Researcher: The target is the bacterial AmmeMemoRadiSam system protein A, represented by this sequence: MPADRNRTDHQNDAIAGLLVPIARHSIQHGLRSNSPRSIKASDLPLEIRAPGASFVTLKIGERLRGCIGTLEAHQPLGLDVNHNAYKAAFSDPRFPPLNINECGNLNIHISILTAPVPFPAQSEQDLLRQIRPKQDGLYLTYANNRATFLPSVWSIFPDPNRFVNELKIKAGLPADFWSDEIQFQRYTVIDVDAGTL

The starting nanobody is: QVQLVESGGGLVQAGGSLRLSCAASGSTMNIFMMGWYRQAPGKQRELVAAIESLHSLKYGDFVKGRFTISRGNAKNTVYLQMNSLSVEDTAVYYCAALRWGPADRVDEYWGQGTQVTVSS

This is the structural model for those sequences.
């Protein structure tokens, strides 16, 4: 296996170990103080200080209890997790704020989006051959039209042709649209099980 | 943000037909799927029929061609035509909608349900 892949796996394990306490402490702090935990970027370990995008998903058993995330990196990854964990627990409009009586069964999952990289394709057929169901997130840009699908969207649109056509619709383009000026980027998600609260 | 209102349920004899309707209101702009699920007492909720943004249709295996989902001329309305009903079709039928929320979140919405009772 390439050395870069092995080092990436070790980096992801280290990053996961740093983010789990941040997510847990964010929720625990919110239960006590009804406010987000303040963290200075300079107090973060270097590994999670670079800009990053994350989702925090909360479940009780199999039932969704909250899910808040960031599609485009705009702050240090550690701060992003801190904010998203708090918002998933207390500010997801689909749910009331987390109650302390729910905490014993609350499962926390963190999803880390990798930085999007250019995904060159010579044609739509070429794009469809290269894309990896259940792994790739896809970012589409054409002039002022843009949209993305997270890898989790494959569970809704498992066929690559439908996945890409639905992404075009989300971007405001016709489903059968194609132009040599369409730009695609691909990314993946690193899943971290933070366990129970 | 989205409210779903079902209608058309009721009592019908085996072999008969019913037409269910569901109207979505509120923040409906980003709905990408609407459909019907059912749940009999003591059983798990199961897919009956769904229609997606590209007019792709899905049906539960038990439907076997007896039910048809369609979109109405009125925006954000779907119908379920149920023919050749049997006692096993007795259940509460729920309308469901999936919408794109902020940050690519999938938001689920459910109606309160409409009872369908098929008598022998």
């Amino acid at each position: 296996m390439p050395a870069d892949r092995n080092r990436t796996d070790h980096q992801n394990d280290a990053i996961a170990g740093l983010l789990v306490p941040i997510a847990r402490h964010s929720i625990q702090h919110g239960l006590r103080s009804n406010s987000p935990r303040s963290i200075k970027a300079s107090d973060l370990p270097l590994e999670i200080r670079a800009p990053g995008a994350s989702f925090v998903t909360l479940k009780i058993g199999e039932r969704l209890r909250g899910c808040i995330g960031t599609l485009e990196a705009h702050q240090p990854l550690g701060l992003d997790v801190n904010h998203n964990a708090y918002k998933a627990a207390f500010s997801d409009p689909r749910f009331p704020p987390l109650n302390i009586n729910e905490c014993g069964n609350l499962n926390i999952h963190i999803s880390i989006l990798t930085a999007p990289v250019p995904f060159p394709a010579q044609s739509e057929q070429d794009l469809l051959r290269q894309i990896r169901p259940k792994q790739d997130g896809l970012y589409l840009t054409y002039a002022n039209n843009r949209a993305t699908f997270l890898p989790s969207v494959w569970s809704i649109f498992p066929d690559p042709n439908r996945f890409v056509n639905e992404l075009k619709i989300k971007a405001g383009l016709p489903a059968d649209f194609w132009s040599d000026e369409i730009q695609f980027q691909r990314y993946t998600v690193i899943d971290v099980d933070a366990g129970t609260l | 943000q989205v409210q779903l209102v079902e209608s058309g349920g009721g009592l019908v004899q085996a072999g008969g037909s019913l037409r269910l309707s569901c109207a979505a209101s509120g923040s409906t702009m980003n709905i990408f799927m609407m459909g019907w699920y059912r749940q009999a007492p003591g059983k798990q909720r199961e897919l009956v029929a769904a229609i997606e943004s590209l007019h792709s249709l899905k049906y539960g295996d038990f439907v076997k061609g007896r039910f048809t989902i369609s979109r109405g001329n009125a925006k954000n309305t779907v119908y379920l035509q149920m023919n050749s009903l049997s006692v096993e079709d007795t259940a509460v039928y729920y309308c469901a909608a999936l919408r794109w929320g902020p940050a690519d979140r999938v938001d689920e919405y459910w109606g309160q349900g409409t009872q369908v009772t098929v008598s022998s």

Modeller: All structures and binding changes here come from a model's predictions for each variant, not from measurement.

Researcher: In your opinion, do A103P and D104S together push the binder's predicted affinity up or down?

Modeller: Neither direction, it seems, so the parent sequence stays. In CDR3, proline keeps alanine's packing against target F55 and L71 and adds a backbone hydrogen bond to target K170. Serine trades aspartate's salt bridge with K170 for a hydrogen bond and still bonds to the target backbone. Elsewhere, links to target R162 and D92 disappear.

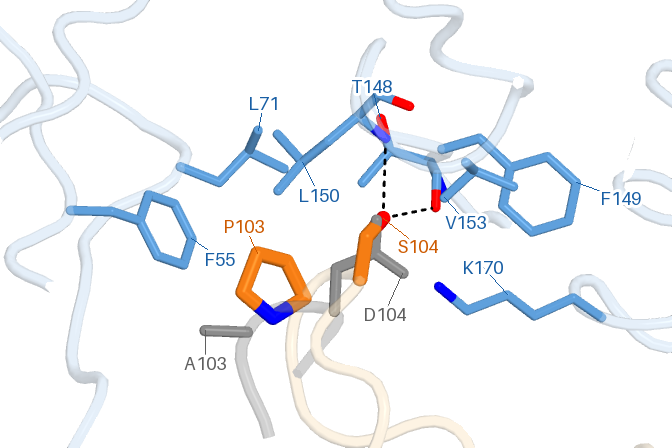
A103P and D104S near target F55, L71, L150 and K170, with old side chains gray, new ones orange and target residues blue. The close-ups each come from a single predicted structure, whose polar contacts are dashed; the text follows the consensus of the predictions, so the two can differ.

Researcher: Is F32R a predicted improvement over the parent sequence?

Modeller: No, it's a step backward. F32, in CDR1, rests against target I156 and F157. The arginine design has no reliable placement, but a charge probably suits that hydrophobic patch poorly.

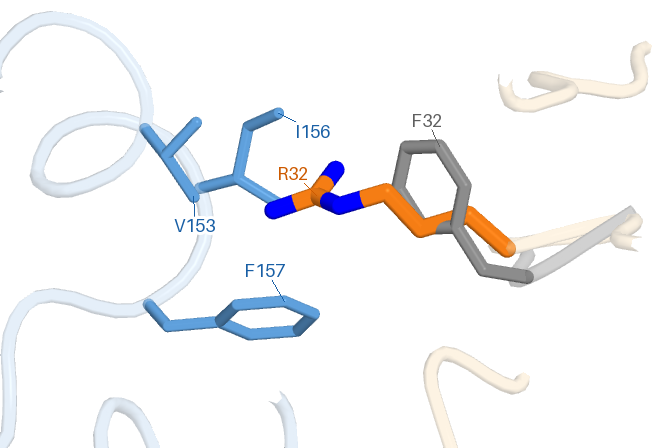
F32R laid onto the parent's pose, beside target V153, I156 and F157.

Researcher: Is the D104W design predicted to bind more strongly?

Modeller: No, it appears to bind more weakly. Aspartate pairs with target K170 and hydrogen-bonds to the backbone of target L150. Where tryptophan sits is uncertain, though it is likely too bulky and nonpolar for that role.

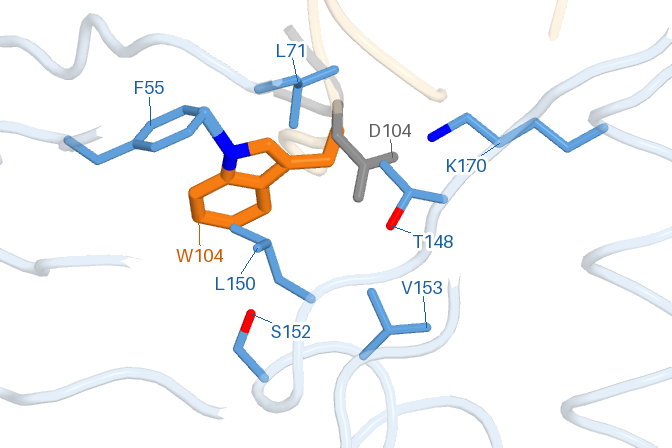
D104W among target L71, T148, L150 and K170.

Researcher: Gain, loss or no change from A103G?

Modeller: A predicted loss. Alanine's methyl group touches target F55 and L71. The new contacts are unclear, but removing that group and loosening the loop could both hurt.

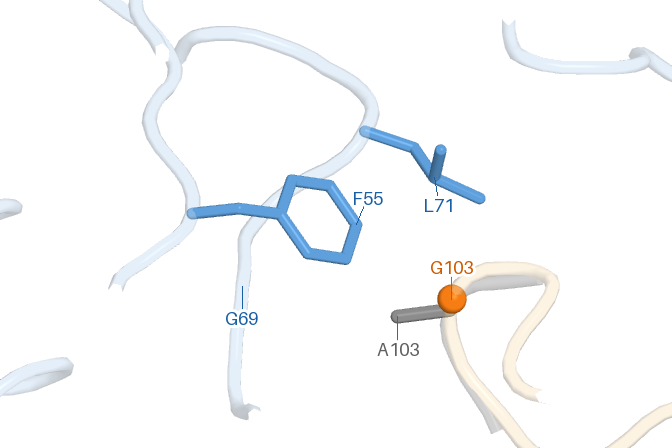
A103G beside target F55, G69 and L71.

Researcher: Predict the direction in which R105G shifts affinity.

Modeller: Downward; modelled affinity drops. This CDR3 arginine forms a salt bridge with target D92 and lies against target R94, despite their like charges. The glycine design cannot be placed with confidence, and presumably forfeits both contacts.

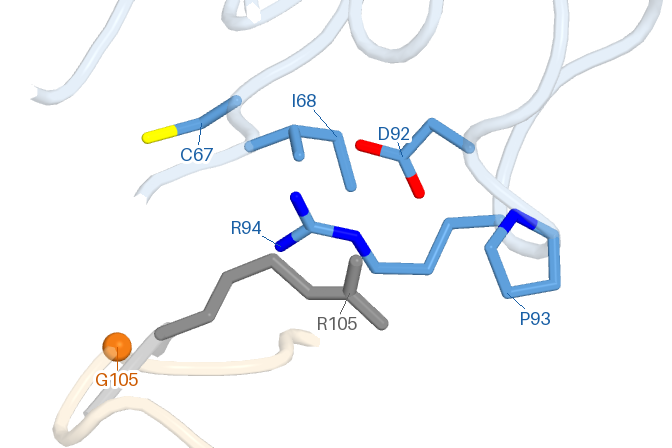
R105G near target D92, P93 and R94.

Researcher: Would you expect L54S to push affinity up or down?

Modeller: Up, by a large predicted margin, and this design becomes the parent sequence. In CDR2, leucine lies against R162, E166 and I169 on a target helix. Serine instead hydrogen-bonds to E166 through both side chain and backbone, suggesting that a small polar residue better suits this charged surface. Binder E52 and S53 also gain packing against target F157 and I169 respectively, although E52 now sits near the like charge of E166.

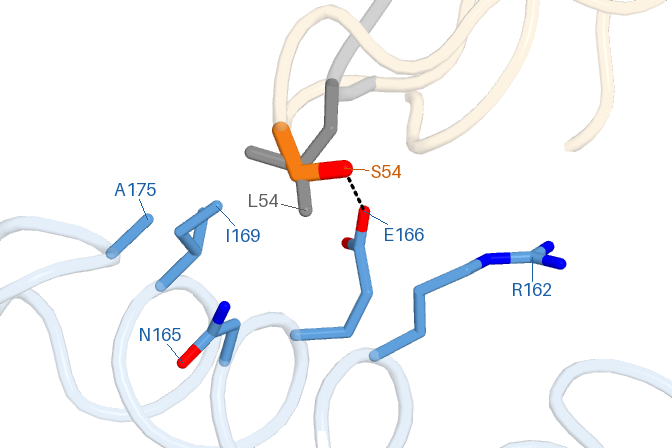
L54S beside target R162, E166 and I169.

Researcher: Does D104Q with D107F improve on this new parent sequence?

Modeller: No, it's predicted to be on par, and neither swap is kept. Glutamine loses the salt bridge to target K170 but bonds to the backbone of target T148 and L150. Further along CDR3, D107 only grazes target R94, whereas phenylalanine packs against it and neighbouring P93. These changes may offset each other.

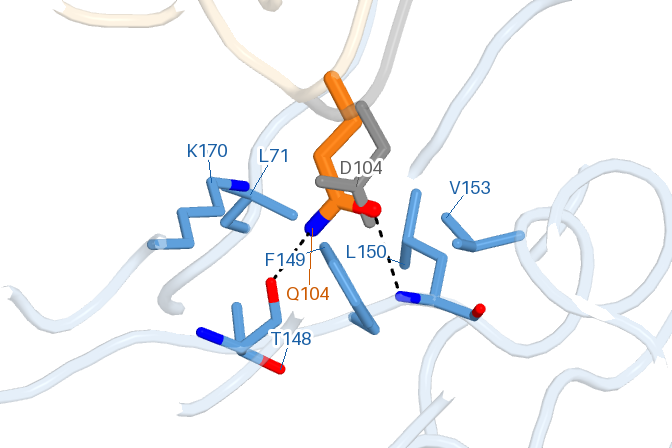
D104Q among target T148, F149, L150 and K170.

Researcher: Is W100L predicted to strengthen binding?

Modeller: No, it appears to weaken it greatly. This CDR3 tryptophan spans target F149, V153, I156, F157 and K170. No dependable structure emerges for leucine, which is probably too small to cover that surface.

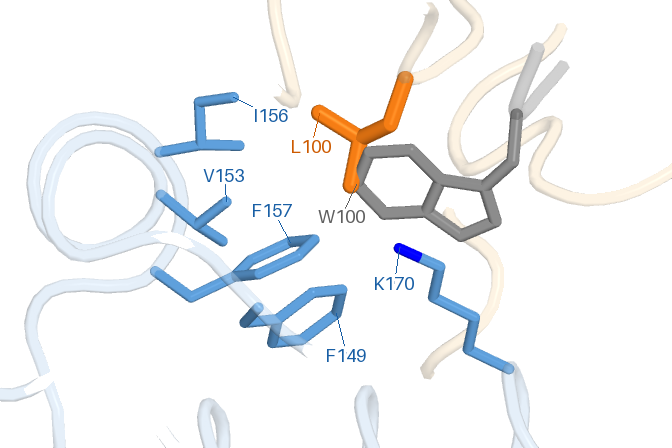
W100L with target F149, V153, I156, F157 and K170.

Researcher: Gain, loss or no change from F32S plus D104V?

Modeller: A large predicted loss. Serine lacks the ring that meets target I156 and F157, and valine cannot form a salt bridge with target K170. The binding geometry is unresolved, and I cannot divide the blame between the swaps.

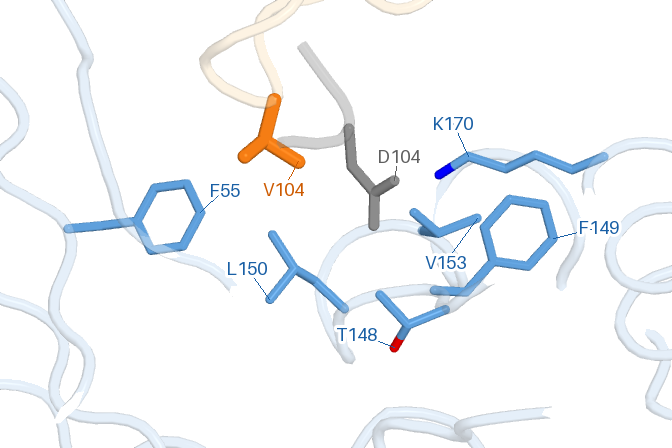
D104V laid onto the parent's pose, near target F149, L150 and K170.

Researcher: Which way do S53L and S54F together shift affinity?

Modeller: Downward; predicted affinity drops sharply. In the parent's CDR2, S53 touches target I169 and S54 bonds to target E166. Two bulky hydrophobic residues might crowd the helix while giving up a hydroxyl bond, though their placement is uncertain.

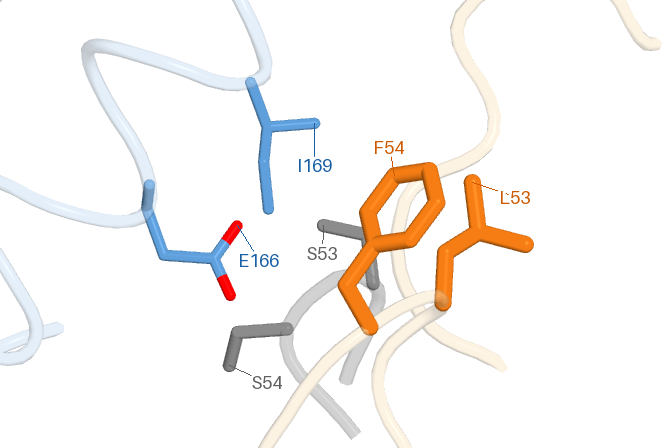
S53L and S54F laid onto the parent's pose, beside target E166 and I169.

Researcher: What's your view on S53G alone: affinity up or down?

Modeller: Far down, in the prediction. With no trustworthy pose, I can only infer that glycine loses serine's contact with target I169 or makes CDR2 too flexible.

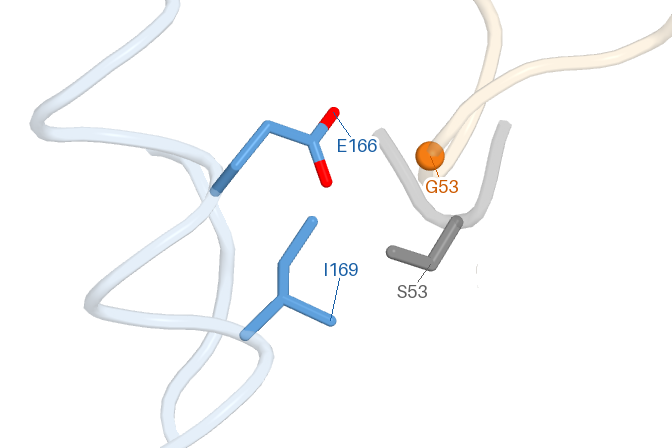
S53G near target E166 and I169.

Researcher: Is F32Y an improvement over the parent sequence?

Modeller: No, it's predicted to be a big step backward. Tyrosine only adds a hydroxyl to the ring that meets target I156 and F157. Burying that group could be costly, but the new contacts are too uncertain to explain so large a drop.

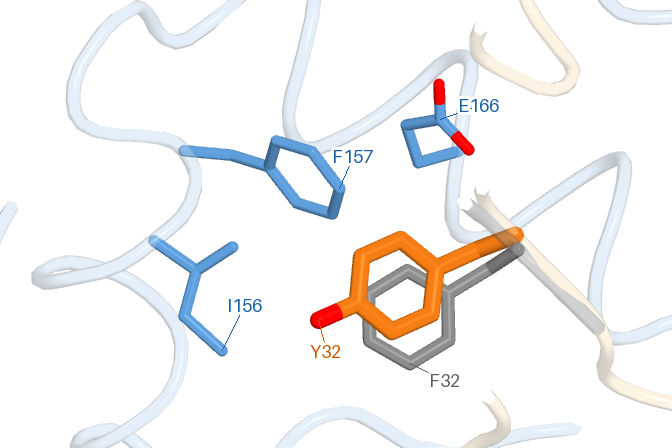
F32Y beside target I156, F157 and E166.

Researcher: Is the E52F design predicted to bind more strongly?

Modeller: Yes, it appears to bind far more strongly, and it becomes the parent sequence. The CDR2 glutamate touches target F157 and forms a salt bridge with target R162, but lies near the target's negative E166. Phenylalanine keeps the F157 contact without the charge, so aromatic packing and relief from repulsion plausibly outweigh the lost bridge. Other contacts shift too: binder L98 reaches target I156 and binder R105 bonds to the backbone of target C67, while binder S54 loses its backbone bond to E166.

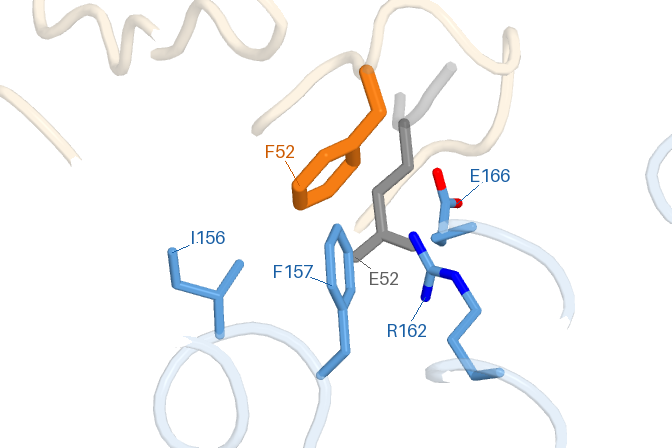
E52F among target I156, F157, R162 and E166.

Researcher: Gain, loss or no change from H55G with S56Y?

Modeller: A predicted gain, and both CDR2 swaps join the parent sequence. Tyrosine replaces serine's hydrogen bond to target R162 with packing against target F157 and R162, both good partners for a flat ring. Binder position 55 makes no lasting contact either way, but glycine could help the loop bend, so neither swap gets sole credit.

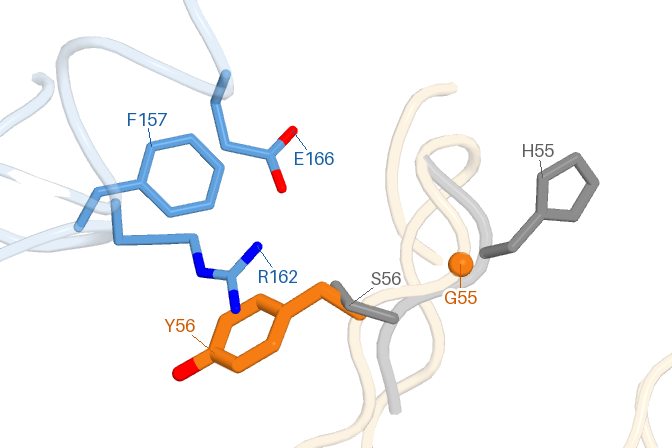
H55G and S56Y with target F157, R162 and E166.

Researcher: Predict which way A103I moves affinity.

Modeller: Downward; computed affinity falls steeply. Alanine touches target F55, while isoleucine also reaches target I68 and G69, and binder D107 loses its packing against target R94. Despite the added contacts, the branched side chain may push CDR3 out of position.

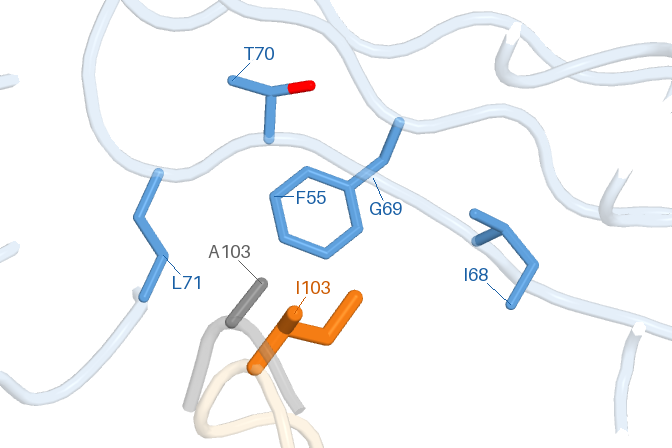
A103I beside target F55, I68 and G69.

Researcher: Do you think D104G and R105G together push affinity up or down?

Modeller: Down, by a large predicted margin. The salt bridges to target K170 and D92 vanish, along with the bond to the backbone of target C67. The glycines only brush the surface around target L150, probably leaving CDR3 poorly anchored.

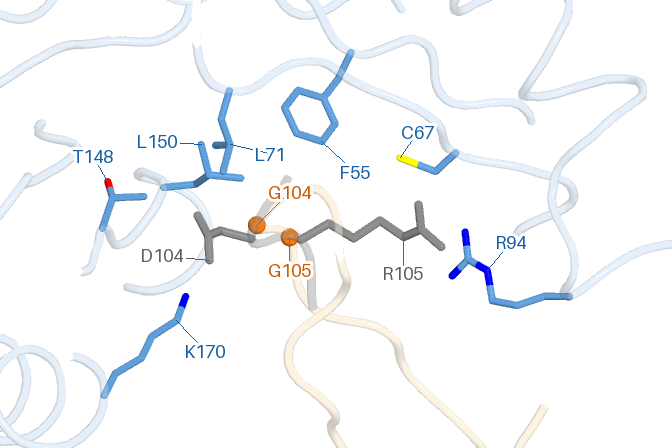
D104G and R105G near target C67, R94, L150 and K170.

Researcher: Does F32V improve on the parent sequence?

Modeller: No, it's a step backward in predicted binding. Phenylalanine now leans on target I156, whereas valine holds no consistent contact, apparently being too short. Binder S54 also loses its packing against target I169.

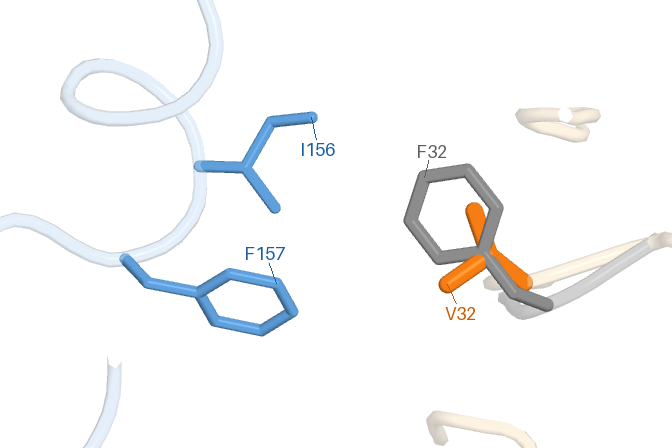
F32V beside target I156 and F157.

Researcher: Which design is best overall?

Modeller: The one carrying E52F, L54S, H55G and S56Y, which is predicted to bind far better than the start: QVQLVESGGGLVQAGGSLRLSCAASGSTMNIFMMGWYRQAPGKQRELVAAIFSSGYLKYGDFVKGRFTISRGNAKNTVYLQMNSLSVEDTAVYYCAALRWGPADRVDEYWGQGTQVTVSS

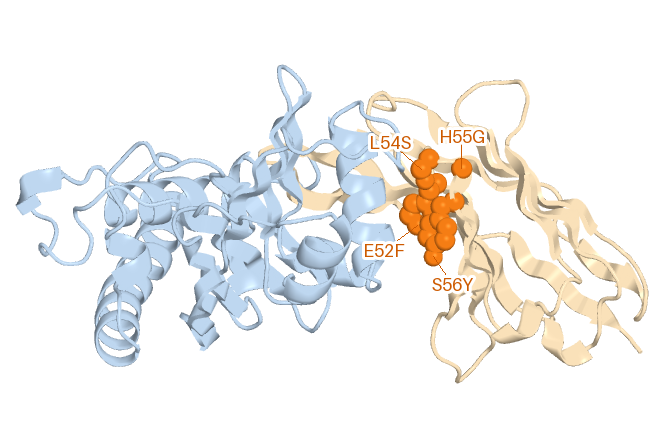
The whole final complex, with the target pale blue, the binder pale orange and side chains that differ from the start as orange spheres.

Researcher: What does this target want from a binder?

Modeller: The predictions favor aromatic residues over the target's hydrophobic patch of F149, V153, I156 and F157: binder F32, F52 and W100, plus Y56 in company with G55. Beside the target helix bearing E166 and I169, they favor serines at binder positions 53 and 54.

In CDR3, they favor a compact side chain at 103 against target F55, and arginine at 105 facing target D92. Binder position 104 seems to need a polar group: aspartate pairs with target K170, though serine and glutamine each hold level alongside a second swap.

They argue against a negative charge at binder position 52, bulky hydrophobic residues at 54, 103 or 104, and glycine at 53, 103 or 105. Hydrophobicity alone seems insufficient at 32 and 100, and at 32 even tyrosine is a poor substitute for phenylalanine.